A leucine on one strand of the target lay between two aromatic side chains of the starting nanobody (VHH), in a site that also took in a tyrosine and a pair of helical glutamates. The target was the S1 motif domain of the transcription termination/antitermination protein NusA from Coxiella burnetii.

Target sequence: GELVIGVVKRVTRESIILDMGENAEALLLREEMIPREAFRINDRLRAYLYSVCQDKKRGPQLLVSRT

Starting nanobody: QVQLVESGGGLVQAGGSLRLSCAASGLDLDYAVIAWFRRAPGKEREFVAAINLFDRKTYYADSVKGRFTISRDHAKNTVSLQMNSLRPEDTAVYYCAAARASIHLDVYRESDYKYWGQGTRVTVSA

Computed backbone of the complex, before any changes:
Amino acid sequence: GELVIGVVKRVTRESIILDMGENAEALLLREEMIPREAFRINDRLRAYLYSVCQDKKRGPQLLVSRT
Amino acid sequence: QVQLVESGGGLVQAGGSLRLSCAASGLDLDYAVIAWFRRAPGKEREFVAAINLFDRKTYYADSVKGRFTISRDHAKNTVSLQMNSLRPEDTAVYYCAAARASIHLDVYRESDYKYWGQGTRVTVSA
């Protein structure tokens, strides 16, 4: 894994989408969040990058974890 | 909420083929792992195959390698299990299971899958 920083772009009950810059988006699944953390749009956060999908044409192509 | 529905089970002679399908609703398959487990009469449920739909990796139990193929049907947004060269010992109820593609997921471990279908029966006659 690799430590990355992203900016919260969208928050749902199930996940958070992060803007990574350079037209990249990452997905932080609820399962990968630290318990009781709350995030708001435009928050900056650090997370570990653990999976990359290079062939995807829609949605976030990076999976990240804070645990 | 999340629902998984299996289809395609039935009766087939040894050496034949069947194709099982798992339809998911309420779950974004792009970020899911879908697995098939089976339970033969008098036995514990065992892993058959899995596909991680985010990175497209596939996994198979040794007993089915080379005979079964797990794949995604993008047109129908389903996951299929093509079962070829069927044997009487493949007789079981087959269950579709799903989890989100977490760093903590062991694809082989039954208890790591949160969502389950009701099962479809496959009977392979000699």
């Amino acid at each position: 894994g690799e430590l990355v920083i992203g900016v919260v772009k969208r928050v749902t009950r199930e996940s958070i989408i992060l803007d990574m810059g350079e037209n990249a988006e990452a997905l932080l699944l609820r399962e990968e969040m630290i318990p009781r953390e709350a995030f708001r749009i435009n928050d900056r956060l650090r997370a570990y990058l653990y999976s990359v999908c290079q062939d995807k044409k829609r949605g976030p192509q990076l999976l990240v974890s804070r645990t | 909420q999340v629902q998984l529905v299996e289809s395609g089970g039935g009766l087939v002679q040894a050496g034949g083929s069947l194709r099982l399908s798992c339809a998911a609703s309420g779950l974004d398959l792009d970020y899911a792992v879908i697995a098939w487990f089976r339970r033969a009469p008098g036995k514990e449920r065992e892993f058959v195959a899995a596909i991680n739909l985010f990175d497209r990796k596939t996994y198979y139990a040794d007993s089915v390698k080379g005979r079964f193929t797990i794949s995604r049907d993008h047109a129908k947004n389903t996951v299929s299990l093509q079962m070829n060269s069927l044997r009487p010992e493949d007789t079981a109820v087959y269950y579709c299971a799903a989890a989100r593609a977490s760093i903590h997921l062991d694809v082989y471990r039954e208890s790591d899958y949160k969502y389950w279908g009701q099962g479809t029966r496959v009977t392979v006659s000699a």

All structures and effects on binding were computed from predicted interfaces, and none was measured. Numbering is sequential along each chain, not by an antibody scheme, and residues belong to the binder unless assigned to the target.

## Step 1: F54R

In CDR2, F54 rested against target S51, V52, C53, Q61, L62 and L63. F54R was predicted to be unfavorable for binding relative to the start. The variant could not be placed reliably, but a charged side chain probably suited this largely uncharged patch poorly.

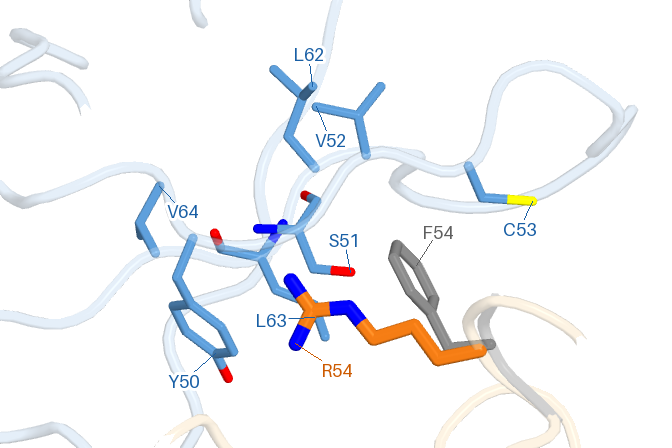
F54R overlaid on the earlier pose, with the old side chain gray, the new one orange and target residues, including V52, L62 and L63, blue. Each close-up shows one of several predicted models, with close polar atoms joined by dashes; some don't hold up in repeat predictions, and the text doesn't count them.

## Step 2: R56H+R100N+S102W

R56 in CDR2 formed a salt bridge with target D55. In CDR3, R100 paired with target E14 and E31, and S102 hydrogen-bonded to target E32. The modelled R56H+R100N+S102W variant probably bound worse. No dependable pose emerged; lost charge pairing or tryptophan's bulk could have contributed.

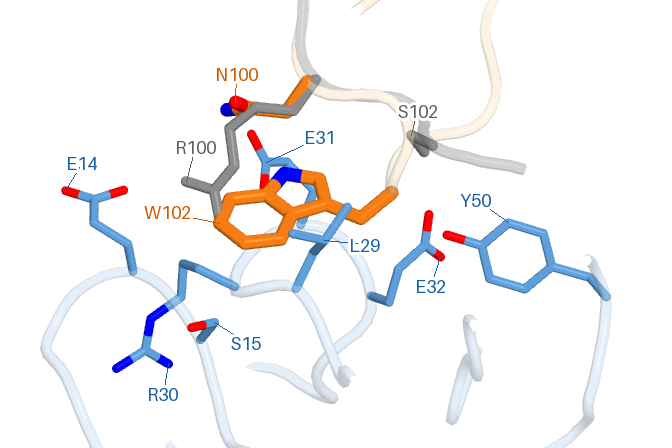
S102W and R100N overlaid on the earlier pose, near target E14, E31 and E32.

## Step 3: Y31F

Y31 in CDR1 lay against target L27 and L63 and hydrogen-bonded to the backbone of target P60. The computed read on Y31F was a probable loss in affinity. Its placement was uncertain, but phenylalanine lacks only the hydroxyl, suggesting that the hydrogen bond mattered.

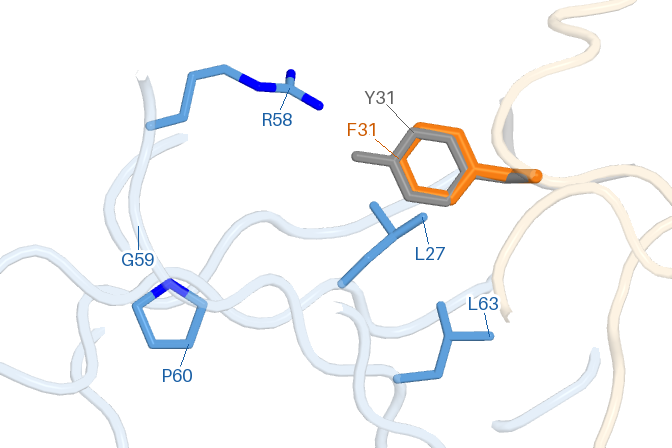
Y31F beside target L27, P60 and L63.

## Step 4: A101P

A101 in CDR3 used its backbone to hydrogen-bond to target Y50. A101P was predicted to be a likely improvement and became the running best. Proline kept that bond and added contact with target L63, although D30 lost its salt bridge to target R58. The ring may have helped by covering nonpolar surface and stiffening the loop.

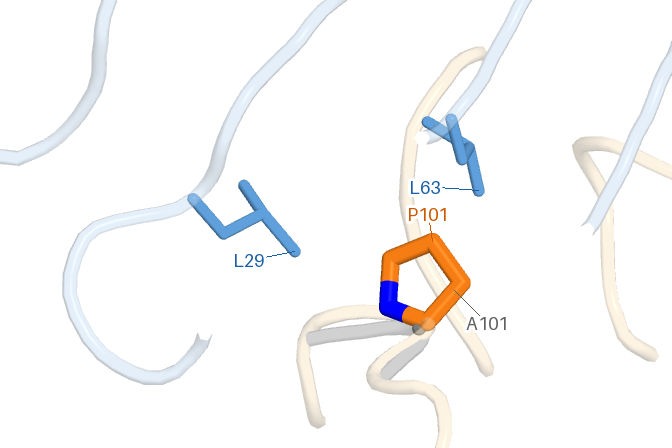
A101P beside target L29 and L63.

## Step 5: I103P

I103 in CDR3 touched target E32 and Y50, with its backbone hydrogen-bonded to the glutamate. With I103P, predicted binding appeared greatly diminished. No reliable pose was found. Proline has no backbone NH, so it may have broken that bond or distorted the loop.

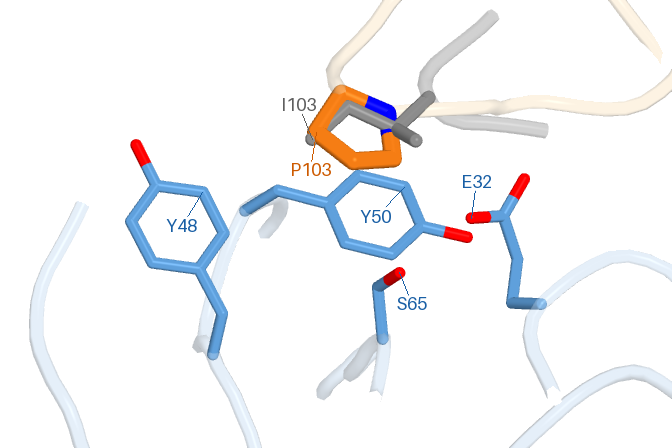
I103P near target E32, Y48 and Y50.

## Step 6: F54W+R100H+P101Q

F54 covered the patch around target V52 and L62, R100 touched target L29, and P101 met target Y50 and L63. In short, the prediction for F54W+R100H+P101Q was far worse. With simultaneous changes and no trustworthy structure, no single substitution could be blamed.

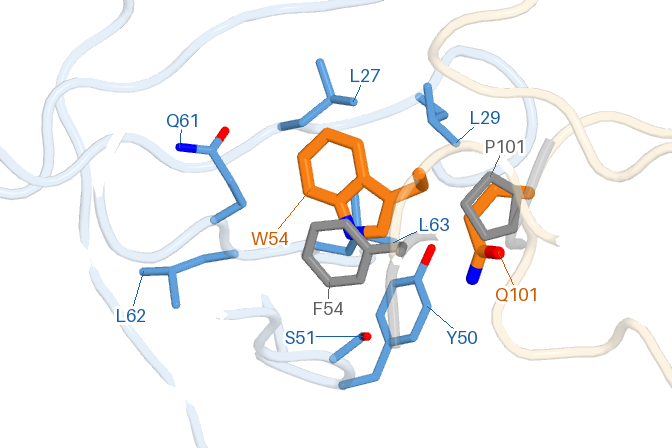
F54W and P101Q near target Y50, L62 and L63.

## Step 7: R56G

R56 still paired with target D55. R56G was predicted to be neutral for binding and was not kept. Glycine made no lasting contact, so the salt bridge seemed dispensable, as charge pairs exposed to water often are.

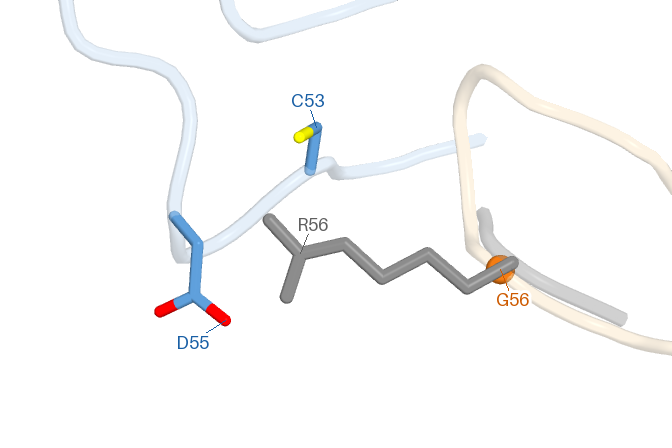
R56G near target C53 and D55.

## Step 8: I103H

I103 leaned on target E32 and Y50. The modelled I103H variant probably bound better, and it became the running best, retaining A101P. Histidine preserved the backbone bond to target E32 and the contact with target Y50, but no longer pressed against the glutamate. A polar aromatic ring may have suited this mix of tyrosine and acid better than a branched hydrocarbon.

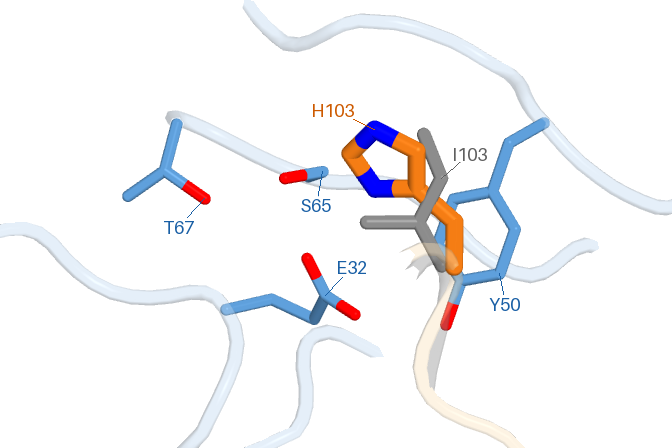
I103H beside target E32 and Y50.

## Step 9: Y31F+D55R+P101A

Y31 touched target L27, K56, P60 and L63, the binder's D55 in CDR2 grazed target S51, and P101 met target Y50 and L63. The computed read on Y31F+D55R+P101A was a probable large loss in affinity. The pose was unresolved. Y31F had been unfavorable alone and plausibly contributed, but the shares could not be separated.

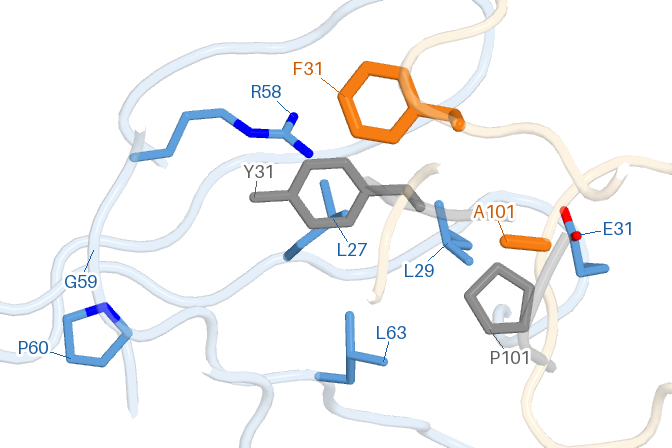
Y31F and P101A near target L27, L29, P60 and L63.

## Step 10: F54N

F54 spanned target residues 51 to 53 and 61 to 63. F54N was likely a major setback, according to the prediction. Asparagine hydrogen-bonded to target S51 but stayed packed only against target L63. The new polar bond apparently could not replace the ring's broad coverage.

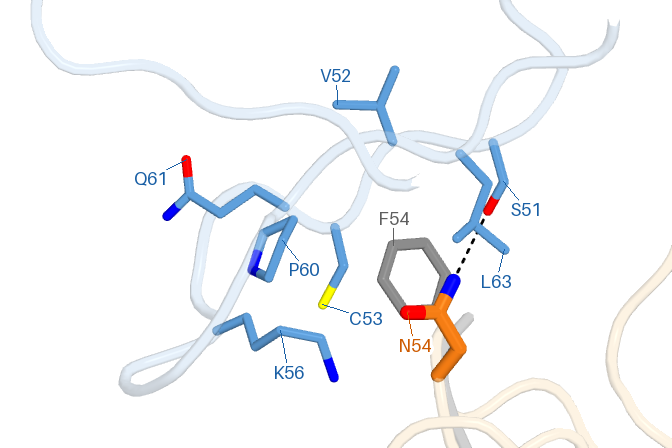
F54N among target S51, V52, Q61 and L63.

## Step 11: D55N+K57N+V107P

The binder's D55 brushed target S51, while K57 in CDR2 and V107 in CDR3 had no consistent target partner. With D55N+K57N+V107P, predicted binding appeared unaffected, and the running best stood. N55 only skimmed target S51 and V52, and the other two remained unengaged, which probably explained the tolerance.

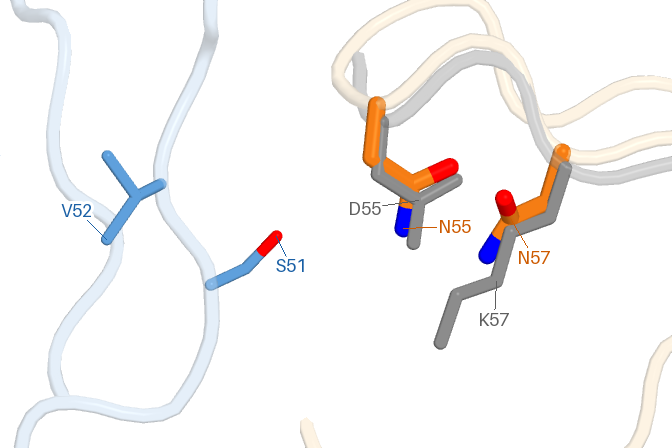
D55N and K57N near target S51 and V52.

## Step 12: F54H

F54H put a smaller, more polar ring where phenylalanine had covered target V52, L62, L63 and their neighbors. Put briefly, the computed outcome was much worse. No convincing pose resulted. Together with the arginine and asparagine variants, this suggested that the patch needed a hydrophobic side chain, and that aromaticity alone was insufficient.

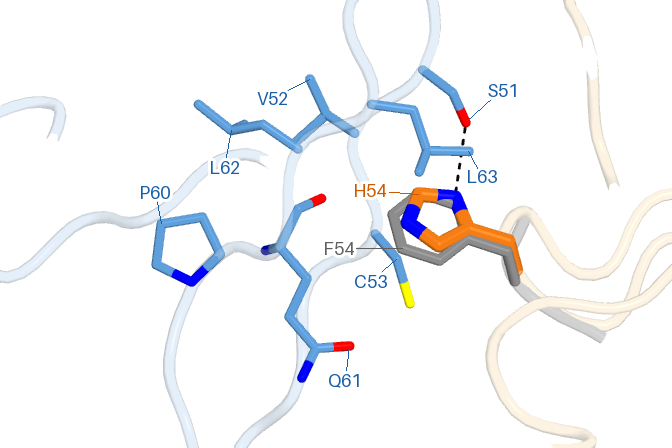
F54H among target V52, C53, L62 and L63.

## Step 13: P101I

P101 sat against target L63 and bonded through its backbone to target Y50. P101I was predicted to be strongly unfavorable for binding. Its contacts could not be established, but branched isoleucine may have been too bulky for a spot that accepted alanine and proline.

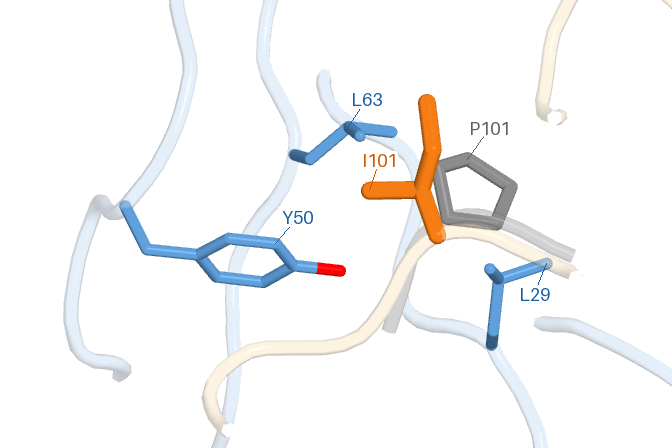
P101I near target L29, Y50 and L63.

## Step 14: R100T

In the running best, R100 formed a salt bridge with target E14 and lay along target L29. The R100T variant probably bound worse, as modelled. Threonine replaced those contacts with a hydrogen bond to target E31. This acidic region seemed to prefer arginine's reach and positive charge.

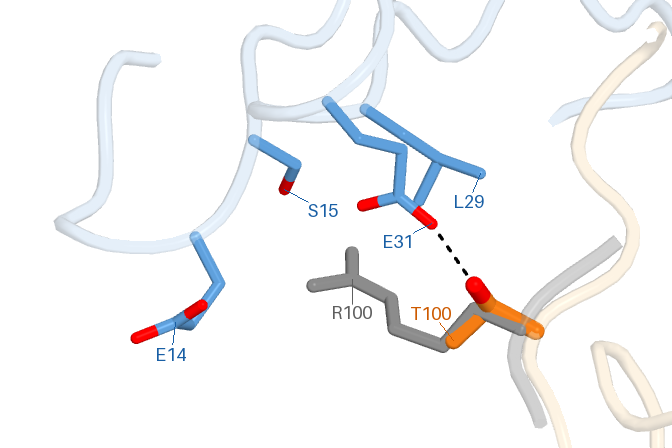
R100T near target E14, L29 and E31.

## Step 15: Y31D

Y31 contacted target L27, K56, P60 and L63 and hydrogen-bonded to that proline's backbone. The prediction for Y31D pointed to a steep loss in affinity. The variant had no settled pose. Aspartate probably lacked both the ring to cover the leucines and the length to reach the backbone.

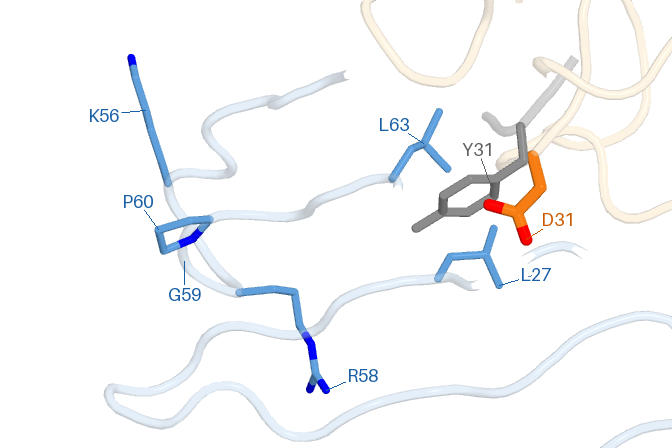
Y31D near target L27, K56, P60 and L63.

## Step 16: A32S+L53V+S102T

A32 in CDR1 and L53 in CDR2 had no stable target contact, while S102 hydrogen-bonded to target E32. A32S+L53V+S102T was computed to be a likely improvement, and all three joined the running best.

T102 nestled against target E31 and E32 in place of the hydrogen bond, and R100 gained packing against target E31. S32 and V53 remained unengaged. Threonine's extra methyl offered a plausible explanation, but the other substitutions could have helped by shaping their loops.

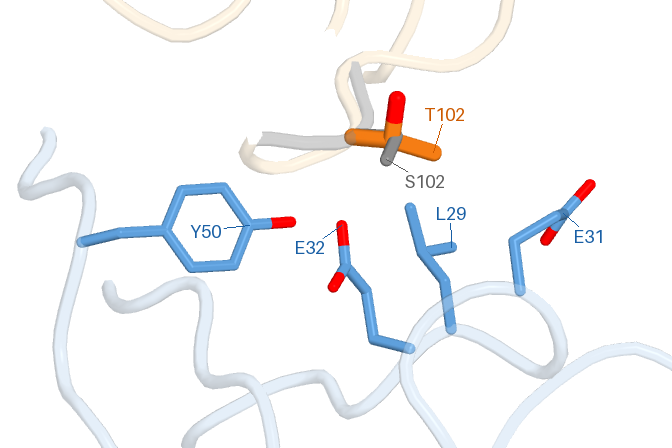
S102T beside target E31 and E32.

## Step 17: D30Y

D30 in CDR1 had no persistent target contact at this point. With D30Y, modelled binding appeared sharply diminished. Tyrosine lay against target R58, and framework R72 now sat near that same arginine. Removing an acid near two positive charges may have exposed their repulsion.

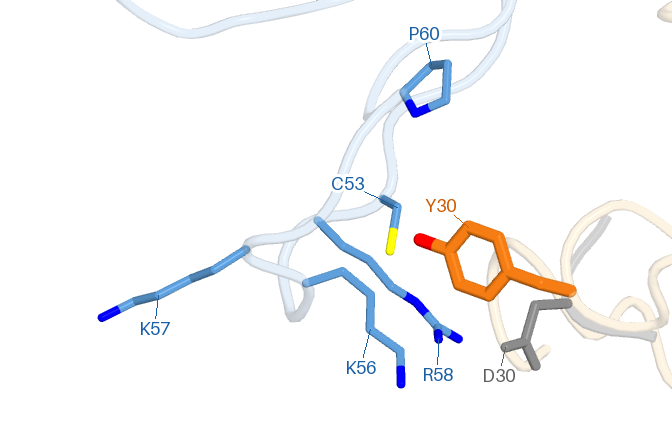
D30Y near target K56, K57 and R58.

## Step 18: P101A

P101 now touched target L29 and L63, alongside its backbone bond to target Y50. In a word, the prediction for P101A was neutral, and proline stayed. Alanine kept the bond but lost the leucine contacts, while Y31 picked up target L63 and D30 met target K56. These shifts may have compensated, so proline's advantage in step 4 seemed to depend on the surrounding sequence.

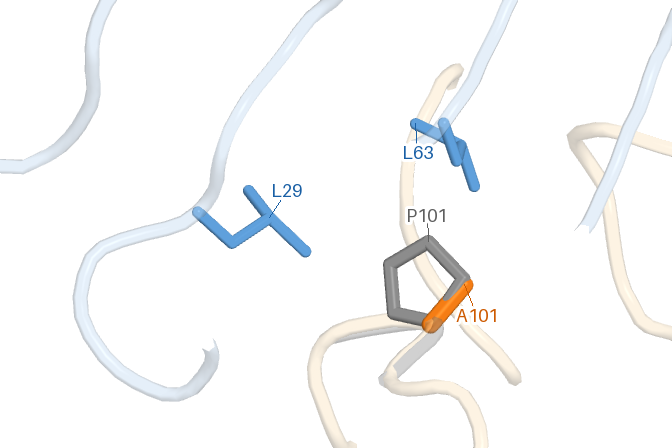
P101A beside target L29 and L63.

## The resulting design

The overall best carried A32S+L53V+A101P+S102T+I103H. It was predicted to bind far better than the start, with moderate confidence in the modelled interface.

Final sequence: QVQLVESGGGLVQAGGSLRLSCAASGLDLDYSVIAWFRRAPGKEREFVAAINVFDRKTYYADSVKGRFTISRDHAKNTVSLQMNSLRPEDTAVYYCAAARPTHHLDVYRESDYKYWGQGTRVTVSA

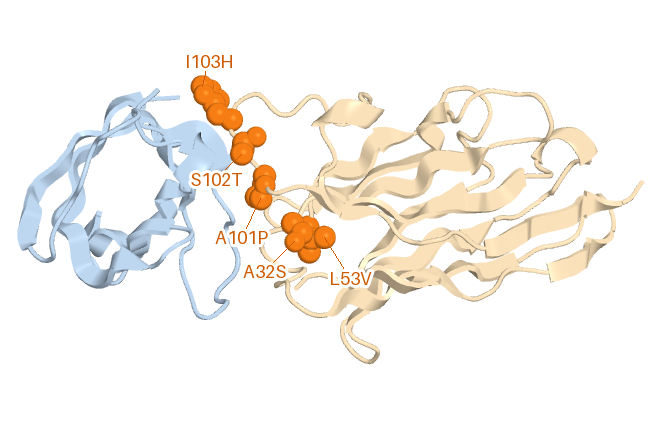
The whole final complex, with the target pale blue, the binder pale orange and side chains that differ from the start as orange spheres.

## What the predictions favored

The predictions favored two aromatic anchors: phenylalanine at 54, spread over the patch around target V52, L62 and L63, and tyrosine at 31, with its ring on target L27 and its hydroxyl at the backbone of target P60.

In CDR3, they favored arginine at 100 for target E14 and E31, a compact proline or alanine at 101 with its backbone bonded to target Y50, and histidine at 103, lying against target Y48 and Y50 with its backbone bonded to target E32. Threonine at 102 fitted against the helical glutamates, though it was only tested together with S32 and V53.

Positions 55, 56, 57 and 107 tolerated some change. The substitutions to avoid were polar or charged residues at 54, loss of the tyrosine at 31, a short neutral residue at 100, bulk at 101, proline at 103, and tyrosine in place of the acid at 30 near target R58.